The target was a bacterial DUF302 domain-containing protein.

Target sequence: MEYALKKETSLSYEEALQKLPELLKEQGFGVLTEIDVKETLKKKLDVDYDKYKILGACNPKFAYKALSNEPEVGVLLPCNVVVHEKDGKTMIMAFNPINIGQMSDNPTLKELGTEVKSAFEQIFAKIPG

Starting nanobody (VHH) binder, numbered sequentially along the chain: QVQLQESGGGLVQAGGSLRLSCAASGRTSSISVMAWFRQTPGKEREFVAAINWKFGSTLYADSVKGRLTISRGNAKNTVSLQMNVLKPDDTAVYYCAALQFEGGIYKDYWGQGTQVTVSS

Predicted starting complex, target first:
């Protein structure tokens, strides 16, 4: 079972971070939170990690539908999208939302998982490989 | 691997219509999205339209909404781009693309392109 949807991109780390919020917005997702992992690890542990950023993306329509059906689903939200650069290569990763439907018997959450996955696949189709 | 072949390009007068087609062959079972992009000389390749293969949802660039329509074609493993009310600015090489899931990762595949020329 894959917990992440992944695509390697020819964009730089910086270019991917500039483009992703626009692509997310086209699918109704806003970026609500950001965690700069490299910066955080340097501050907290004084270690040098790769360029790595976590974006917490939220589509309010999907979130409201999910939370109205099963409040516990909030532990899996928001949808995280990650940009990671290593050895000059940039990887874009997203939480695989099919897992939400597999962790619950709620048919509404299964349907939402497929809709969110479809949205991320449209985003990945627009990211240059 | 999947192979993509575009067809239906050509010369058309402004206000006219064309229908582009793209046939996918090879390993087509893991196609997630089929899309059209276009490119004019000296510019970056531009997104035009996409259709999610399983879900059927579509997405369009703002510049083409209401004029261009992506759909599954009549033949198996094909997509079409119906192009109406064409403008000279639509002149470009149109590329079919497929987003495919392979080995735990998504990858792009491209056709060779078909020229669309819109005369004024």
């Amino acid at each position: 079972m894959e917990y992440a949807l992944k695509k390697e991109t020819s964009l730089s780390y910086e270019e991917a971070l500039q483009k992703l919020p626009e692509l997310l917005k086209e699918q109704g997702f806003g970026v609500l939170t950001e965690i700069d992992v490299k910066e955080t690890l340097k501050k907290k542990l004084d270690v040098d990690y790769d360029k790595y950023k976590i974006l917490g993306a939220c589509n309010p329509k999907f979130a409201y539908k999910a939370l109205s059906n099963e409040p516990e689903v909030g532990v899996l939200l928001p949808c995280n999208v990650v940009v990671h650069e290593k050895d000059g290569k940039t990887m874009i990763m997203a939480f695989n939302p099919i897992n939400i439907g597999q962790m619950s018997d709620n048919p509404t959450l299964k349907e939402l998982g497929t809709e969110v996955k479809s949205a991320f696949e449209q985003i990945f189709a627009k990211i240059p490989g | 691997q999947v192979q993509l072949q575009e067809s239906g390009g050509g010369l058309v007068q402004a206000g006219g219509s064309l229908r582009l087609s793209c046939a996918a062959s090879g390993r087509t079972s893991s196609i997630s999205v089929m899309a059209w992009f276009r490119q004019t000389p000296g510019k970056e390749r531009e997104f035009v339209a996409a259709i999610n293969w399983k879900f059927g949802s579509t997405l369009y660039a703002d510049s083409v909404k209401g004029r261009l329509t992506i759909s599954r074609g009549n033949a198996k493993n094909t997509v079409s781009l119906q192009m109406n009310v064409l403008k000279p600015d639509d002149t470009a090489v149109y590329y079919c693309a497929a987003l495919q899931f392979e080995g735990g990762i998504y990858k792009d595949y491209w056709g060779q392109g078909t020229q669309v020329t819109v005369s004024s």

No experimental measurements underlie the structures or binding outcomes described here; all are computed predictions.

## Trial 1: Val33Ala

Model output for Val33Ala indicated greatly impaired binding to the target. In the template, the best design so far, Val33 of CDR1 packed against the target's helical residues Glu121 and Ala125. Alanine made no stable contact, probably because a lone methyl group could not reach the helix. New contacts from the binder's Phe101 and Gly104 did not compensate.

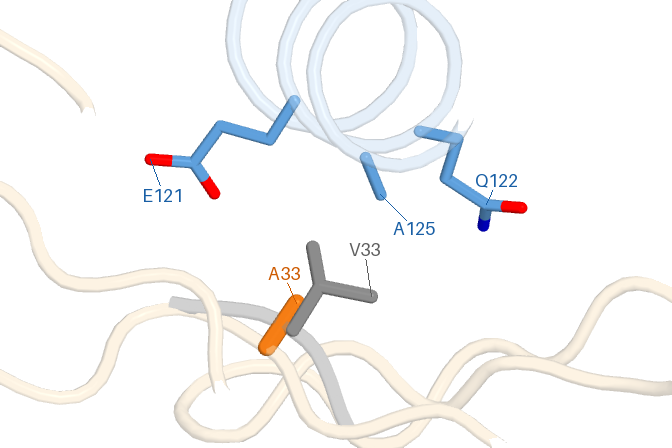
Val33Ala beside target Glu121, Gln122 and Ala125, with the old side chain in gray, the new one in orange and target residues in blue. The close-ups each come from a single predicted structure, whose polar contacts are dashed; the text goes by what most predictions agree on, which may be fewer bonds.

## Trial 2: Ile105Leu/Asp108Ser

The Ile105Leu/Asp108Ser variant showed reduced predicted binding. In CDR3, Ile105 had rested on target Lys6 and Met91, whereas leucine reached only Lys6. Asp108 had formed a salt bridge with target Lys7 and a hydrogen bond to the backbone of target Gly129; serine offered just a hydrogen bond to Lys7. Either the lost packing or the lost charge could have been responsible.

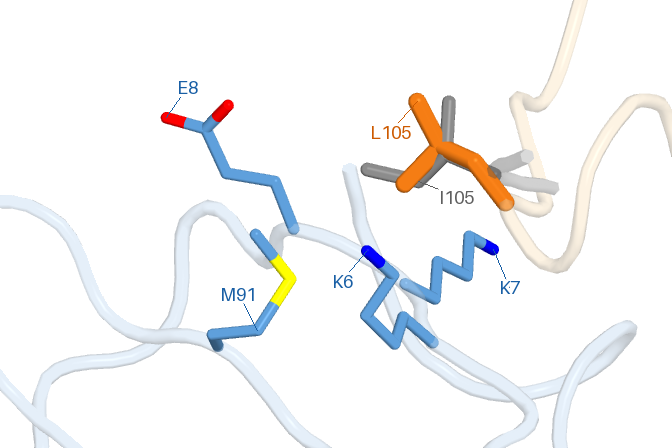
Ile105Leu with target Lys6, Lys7, Glu8 and Met91.

## Trial 3: Asp108Asn

The Asp108Asn variant was predicted to leave the binder far less able to bind. Asparagine hydrogen-bonded to target Lys7 and to the backbone of target Ala125 in place of Gly129, while the binder's Ser57 lost its hydrogen bond to target Ser118. Because asparagine resembles aspartate in size but is neutral, the result suggested that the salt bridge to Lys7 mattered.

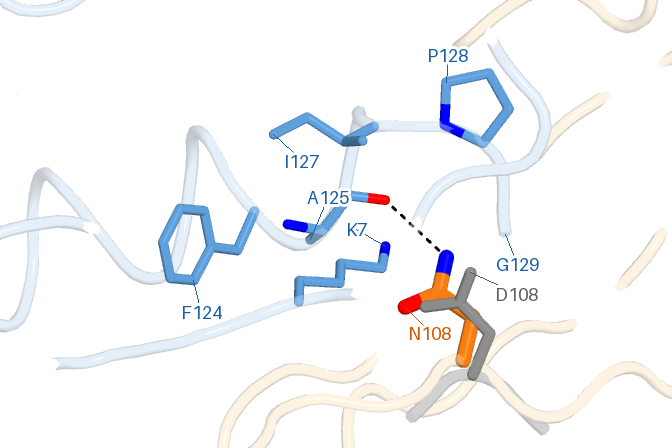
Asp108Asn with target Lys7, Ala125, Gly129 and neighboring residues.

## Trial 4: Asn52Gln

With Asn52Gln, predicted binding suffered. Asn52 of CDR2 had hydrogen-bonded to both Ser118 and Glu121 on the target helix. Glutamine kept the bond to Glu121 and still lay against Ser118, but neither it nor the binder's Ser57 now hydrogen-bonded to that serine. Leaving the Ser118 hydroxyl without these partners may have been the cost.

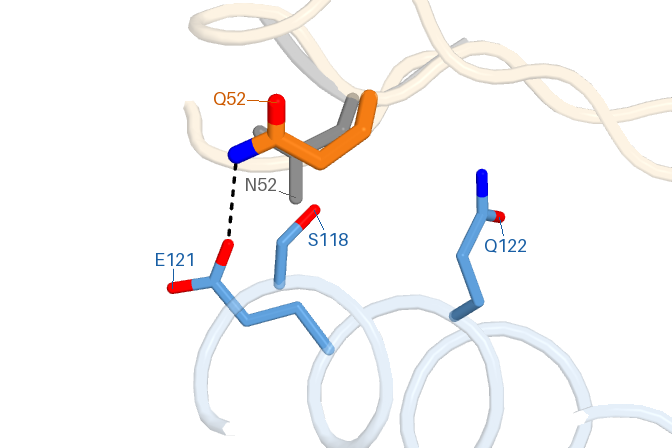
Asn52Gln with target Ser118, Glu121 and Gln122.

## Trial 5: Val33Phe/Ala50Trp

Relative to the template, Val33Phe/Ala50Trp seemed in the model to strongly disfavor complex formation. Val33 had fitted against target Glu121 and Ala125, and Ala50 of CDR2 had only grazed target Gln122. The variant could not be placed reliably on the target. Two aromatic rings may have crowded the helix, although their individual effects could not be separated.

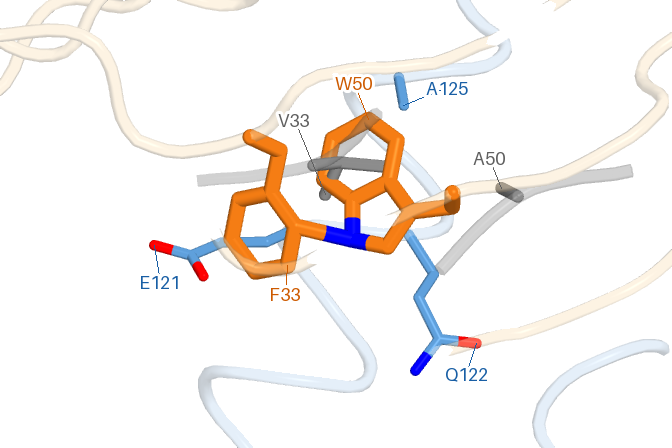
Val33Phe/Ala50Trp with target Glu121, Gln122 and Ala125.

## Trial 6: Leu99Thr

The binder bearing Leu99Thr was predicted to engage the target less tightly than the template did. Leu99 of CDR3 had bridged the target's strand and helix, contacting Lys7, Glu121, Phe124 and Ala125. Threonine merely brushed Ala125. This shorter, more polar side chain presumably failed to cover a surface made of nonpolar groups and the aliphatic stems of charged residues.

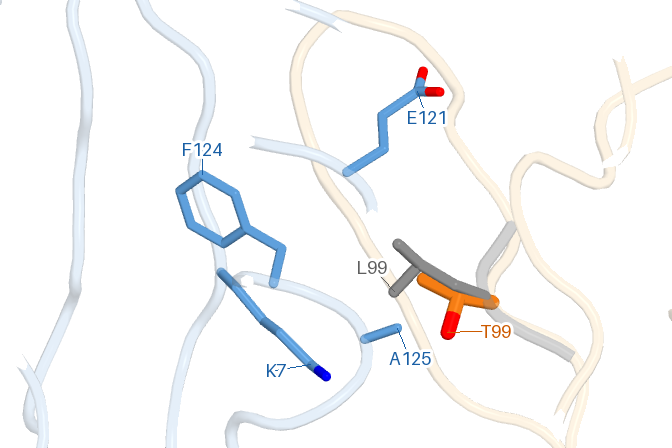
Leu99Thr with target Lys7, Glu121, Phe124 and Ala125.

## Trial 7: Ser32Leu

Model output for Ser32Leu pointed to severely impaired binding. Ser32 of CDR1 had sat against target Glu121, and with leucine there the binding arrangement became uncertain. No new contacts could be interpreted, but a bulky hydrophobic group was plausibly a poor fit so close to a carboxylate.

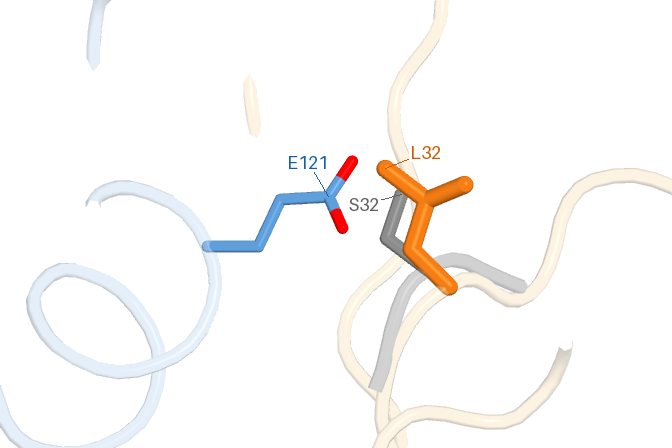
Ser32Leu with target Glu121.

## Trial 8: Phe101Ile/Tyr106Trp

The Phe101Ile/Tyr106Trp variant showed sharply reduced binding in the prediction. Within CDR3, Phe101 had scarcely reached target Glu2. Tyr106, by contrast, had packed against target Leu5, Lys7, Glu121 and Phe124, hydrogen-bonded to Glu121, and paired its backbone with that of target Lys6. The variant yielded no dependable complex. Tryptophan, larger and lacking the hydroxyl, was the likelier cause, but it was not tested alone.

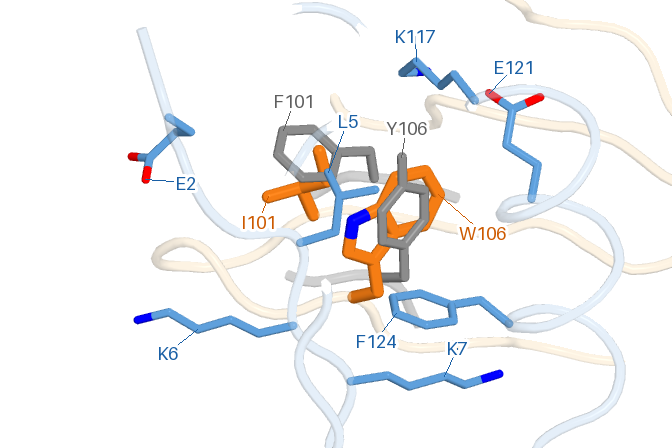
Phe101Ile/Tyr106Trp with target Glu2, Leu5, Lys6, Lys7, Glu121 and Phe124.

## Trial 9: Asp108Gly

Asp108Gly was expected to leave the binder much less able to bind the target. Glycine removed the carboxylate that had paired with target Lys7, and the model found no convincing binding position. Added loop flexibility may have contributed, but the result agreed with the serine and asparagine variants in suggesting a need for negative charge here.

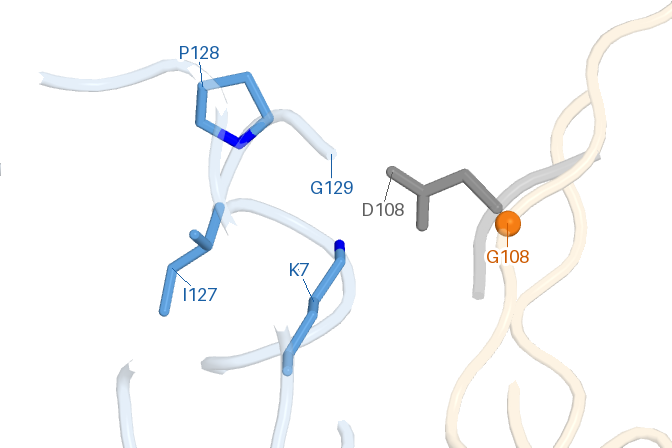
Asp108Gly, with the variant laid onto the template's pose, near target Lys7, Ile127, Pro128 and Gly129.

## Trial 10: Ala50Gly/Tyr106Leu

In the case of Ala50Gly/Tyr106Leu, computed binding suffered badly. Glycine, like the alanine before it, hardly met target Gln122. Leu106 preserved the backbone pairing with target Lys6 and the packing on target Lys7 and Phe124, but gave up target Leu5 and both interactions with target Glu121. The binder's Leu99 also lost contact with Glu121. These changes implicated the missing tyrosine side chain, without excluding an effect of glycine on CDR2.

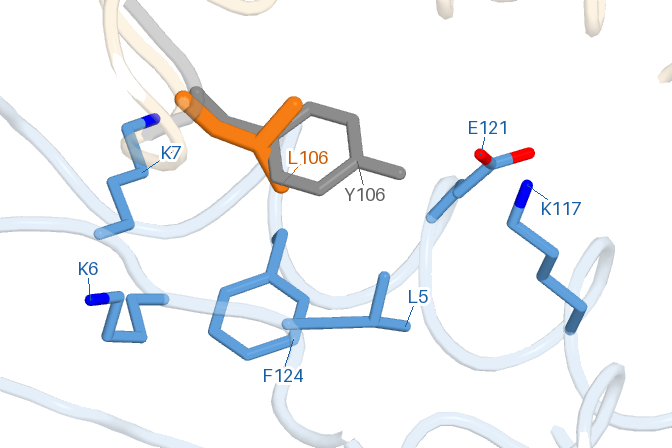
Tyr106Leu with target Leu5, Lys6, Lys7, Lys117, Glu121 and Phe124.

## Trial 11: Ile105Tyr

Compared with the template, Ile105Tyr appeared to favor complex formation in the model. Tyrosine contacted the same target strand residues as isoleucine, Lys6 and Met91, and the only other change was that the binder's Leu99 no longer touched target Glu121. The contacts therefore did not explain the gain, although a ring tipped with a polar group may suit the lysine and methionine side chains. This variant became the template.

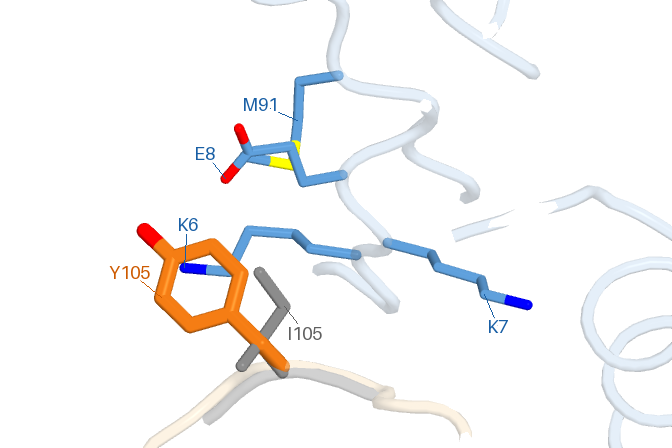
Ile105Tyr with target Lys6, Lys7, Glu8 and Met91.

## Trial 12: Phe101Asn/Tyr106Val

The binder bearing Phe101Asn/Tyr106Val was modelled as engaging the target far less tightly than the new template. Asn101 made only glancing contacts, as phenylalanine had. Val106 retained the backbone pairing with target Lys6 and packed on target Lys6, Lys7 and Phe124, but reached neither Leu5 nor Glu121 of the target. New backbone hydrogen bonds from the binder's Gly104 did not offset this. As with leucine, backbone pairing seemed insufficient without the tyrosine side chain, though a second substitution again complicated the inference.

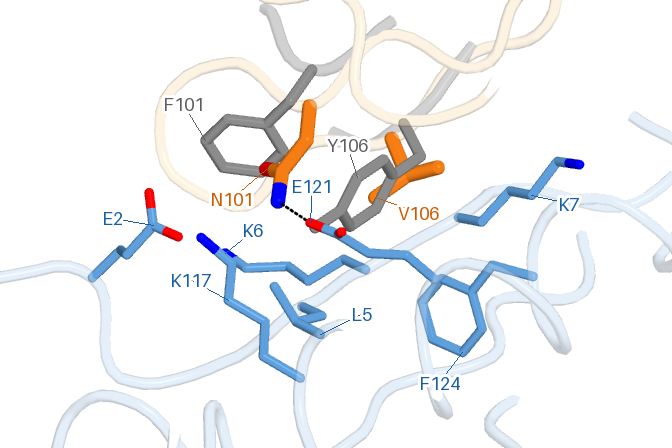
Phe101Asn/Tyr106Val with target Glu2, Leu5, Lys6, Lys7, Glu121 and Phe124.

## Trial 13: Tyr105Phe

Model output for Tyr105Phe indicated impaired binding. Phenylalanine lay against target Lys6 and Met91 just as tyrosine had, so the contacts gave no explanation. The only chemical difference was the hydroxyl, which had no identified hydrogen-bond partner but may have made the ring edge more compatible with water or nearby polar groups.

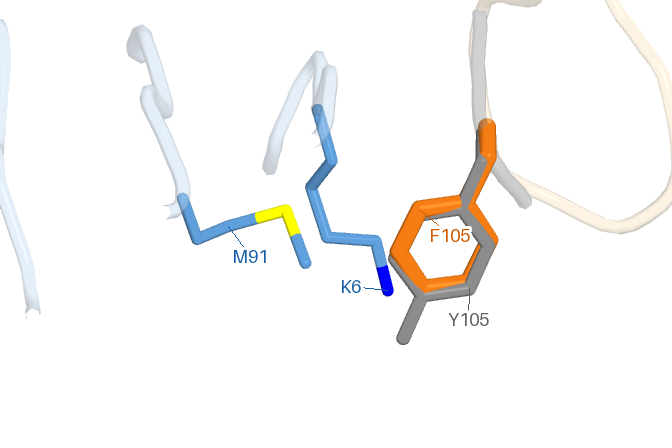
Tyr105Phe with target Lys6 and Met91.

## Trial 14: Asn52Glu/Phe55Leu

The Asn52Glu/Phe55Leu variant showed improved predicted binding. Unlike the earlier glutamine, Glu52 kept the hydrogen bond to target Ser118. It also packed on target Gln122, but exchanged the hydrogen bond to target Glu121 for a potentially repulsive approach between like charges.

At position 55 of CDR2, phenylalanine had touched only target Ser118 in this template, whereas leucine extended over Thr114, Glu115 and Ser118 of the target helix. The binder's Lys54 also reached Thr114, and its Ser32 gained packing and a hydrogen bond with Glu121. Broader coverage of the helix may have outweighed the repulsion. Neither substitution could be credited alone, and both were carried into the template.

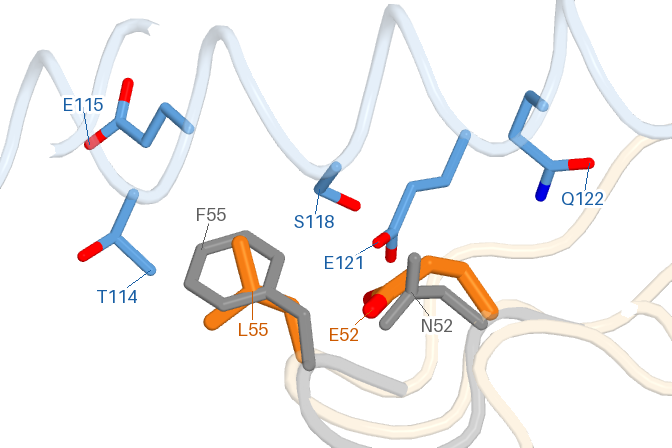
Asn52Glu/Phe55Leu with target Thr114, Glu115, Ser118, Glu121 and Gln122.

## Trial 15: Ser57Gly

The Ser57Gly variant was predicted to be less able to bind the target. Both residues made the same backbone hydrogen bond from CDR2 to target Gln122, so no lost contact accounted for the decline. Glycine may have loosened the loop, making its bound conformation more costly to adopt.

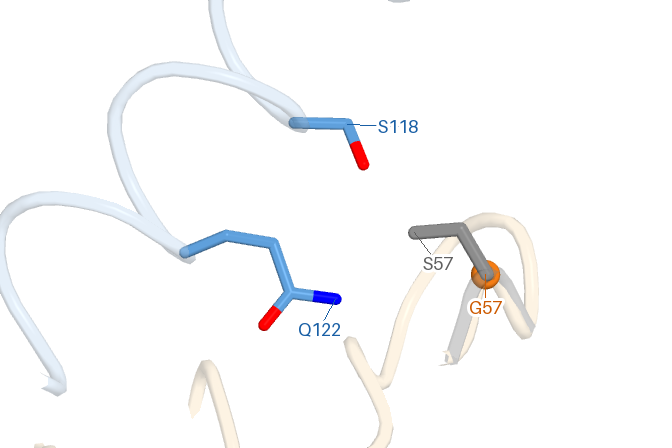
Ser57Gly with target Ser118 and Gln122.

## Trial 16: Ser32Ala/Leu55Gly

With Ser32Ala/Leu55Gly, modelled binding worsened. Ala32 still touched target Glu121 but lacked the hydroxyl that had hydrogen-bonded to it. Gly55 retained none of leucine's packing on target Thr114, Glu115 and Ser118. The binder's Glu52 also lost target Gln122, and its Lys54 lost Thr114. CDR2 thus appeared to have lost much of its hold on the helix, although the missing hydrogen bond could have shared the blame.

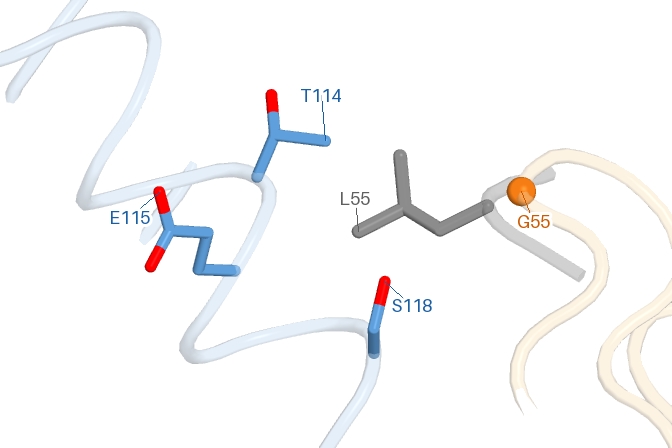
Leu55Gly with target Thr114, Glu115 and Ser118.

## The final design and the target's preferences

The best design carried Asn52Glu/Phe55Leu/Ile105Tyr. It was predicted to bind far better than the starting nanobody, and its interface was modelled with confidence.

Final sequence: QVQLQESGGGLVQAGGSLRLSCAASGRTSSISVMAWFRQTPGKEREFVAAIEWKLGSTLYADSVKGRLTISRGNAKNTVSLQMNVLKPDDTAVYYCAALQFEGGYYKDYWGQGTQVTVSS

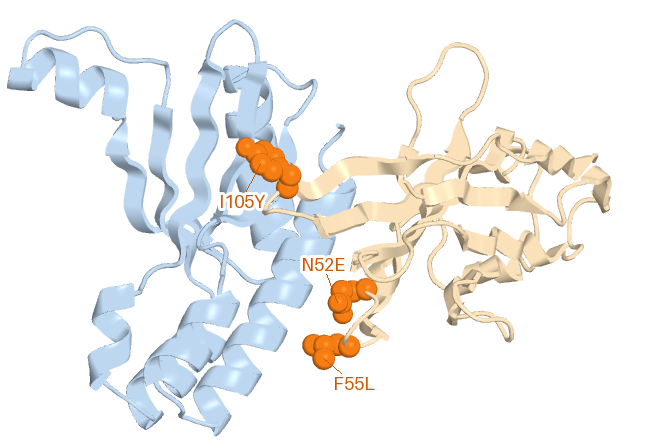
The whole final complex, with the target in pale blue, the binder in pale orange and side chains that differ from the start as orange spheres.

The predictions favored a binder that spanned the target's Leu5–Lys7 strand and its Thr114–Lys126 helical surface. In CDR3, they favored an acidic residue at 108 for target Lys7, a hydrophobic leucine at 99 over target Phe124 and Ala125, and tyrosine at 105 against target Lys6 and Met91. Tyr106 appeared central, joining backbone pairing with the strand to ring packing and a hydrogen bond with target Glu121, although it was never substituted alone.

Along the helix, the predictions favored a small serine at binder position 32 beside target Glu121, a compact valine at 33, and serine over glycine at 57. Glu52 and Leu55 were favored as a pair, supplying a hydrogen bond to target Ser118 and packing toward target Thr114.

The changes to avoid, by these predictions, were neutralizing Asp108, shortening Val33 or Leu99, and removing the Tyr105 hydroxyl. Variants that replaced Tyr106, added bulk at 32 or jointly at 33 and 50, or placed glycine in CDR2 were likewise disfavored.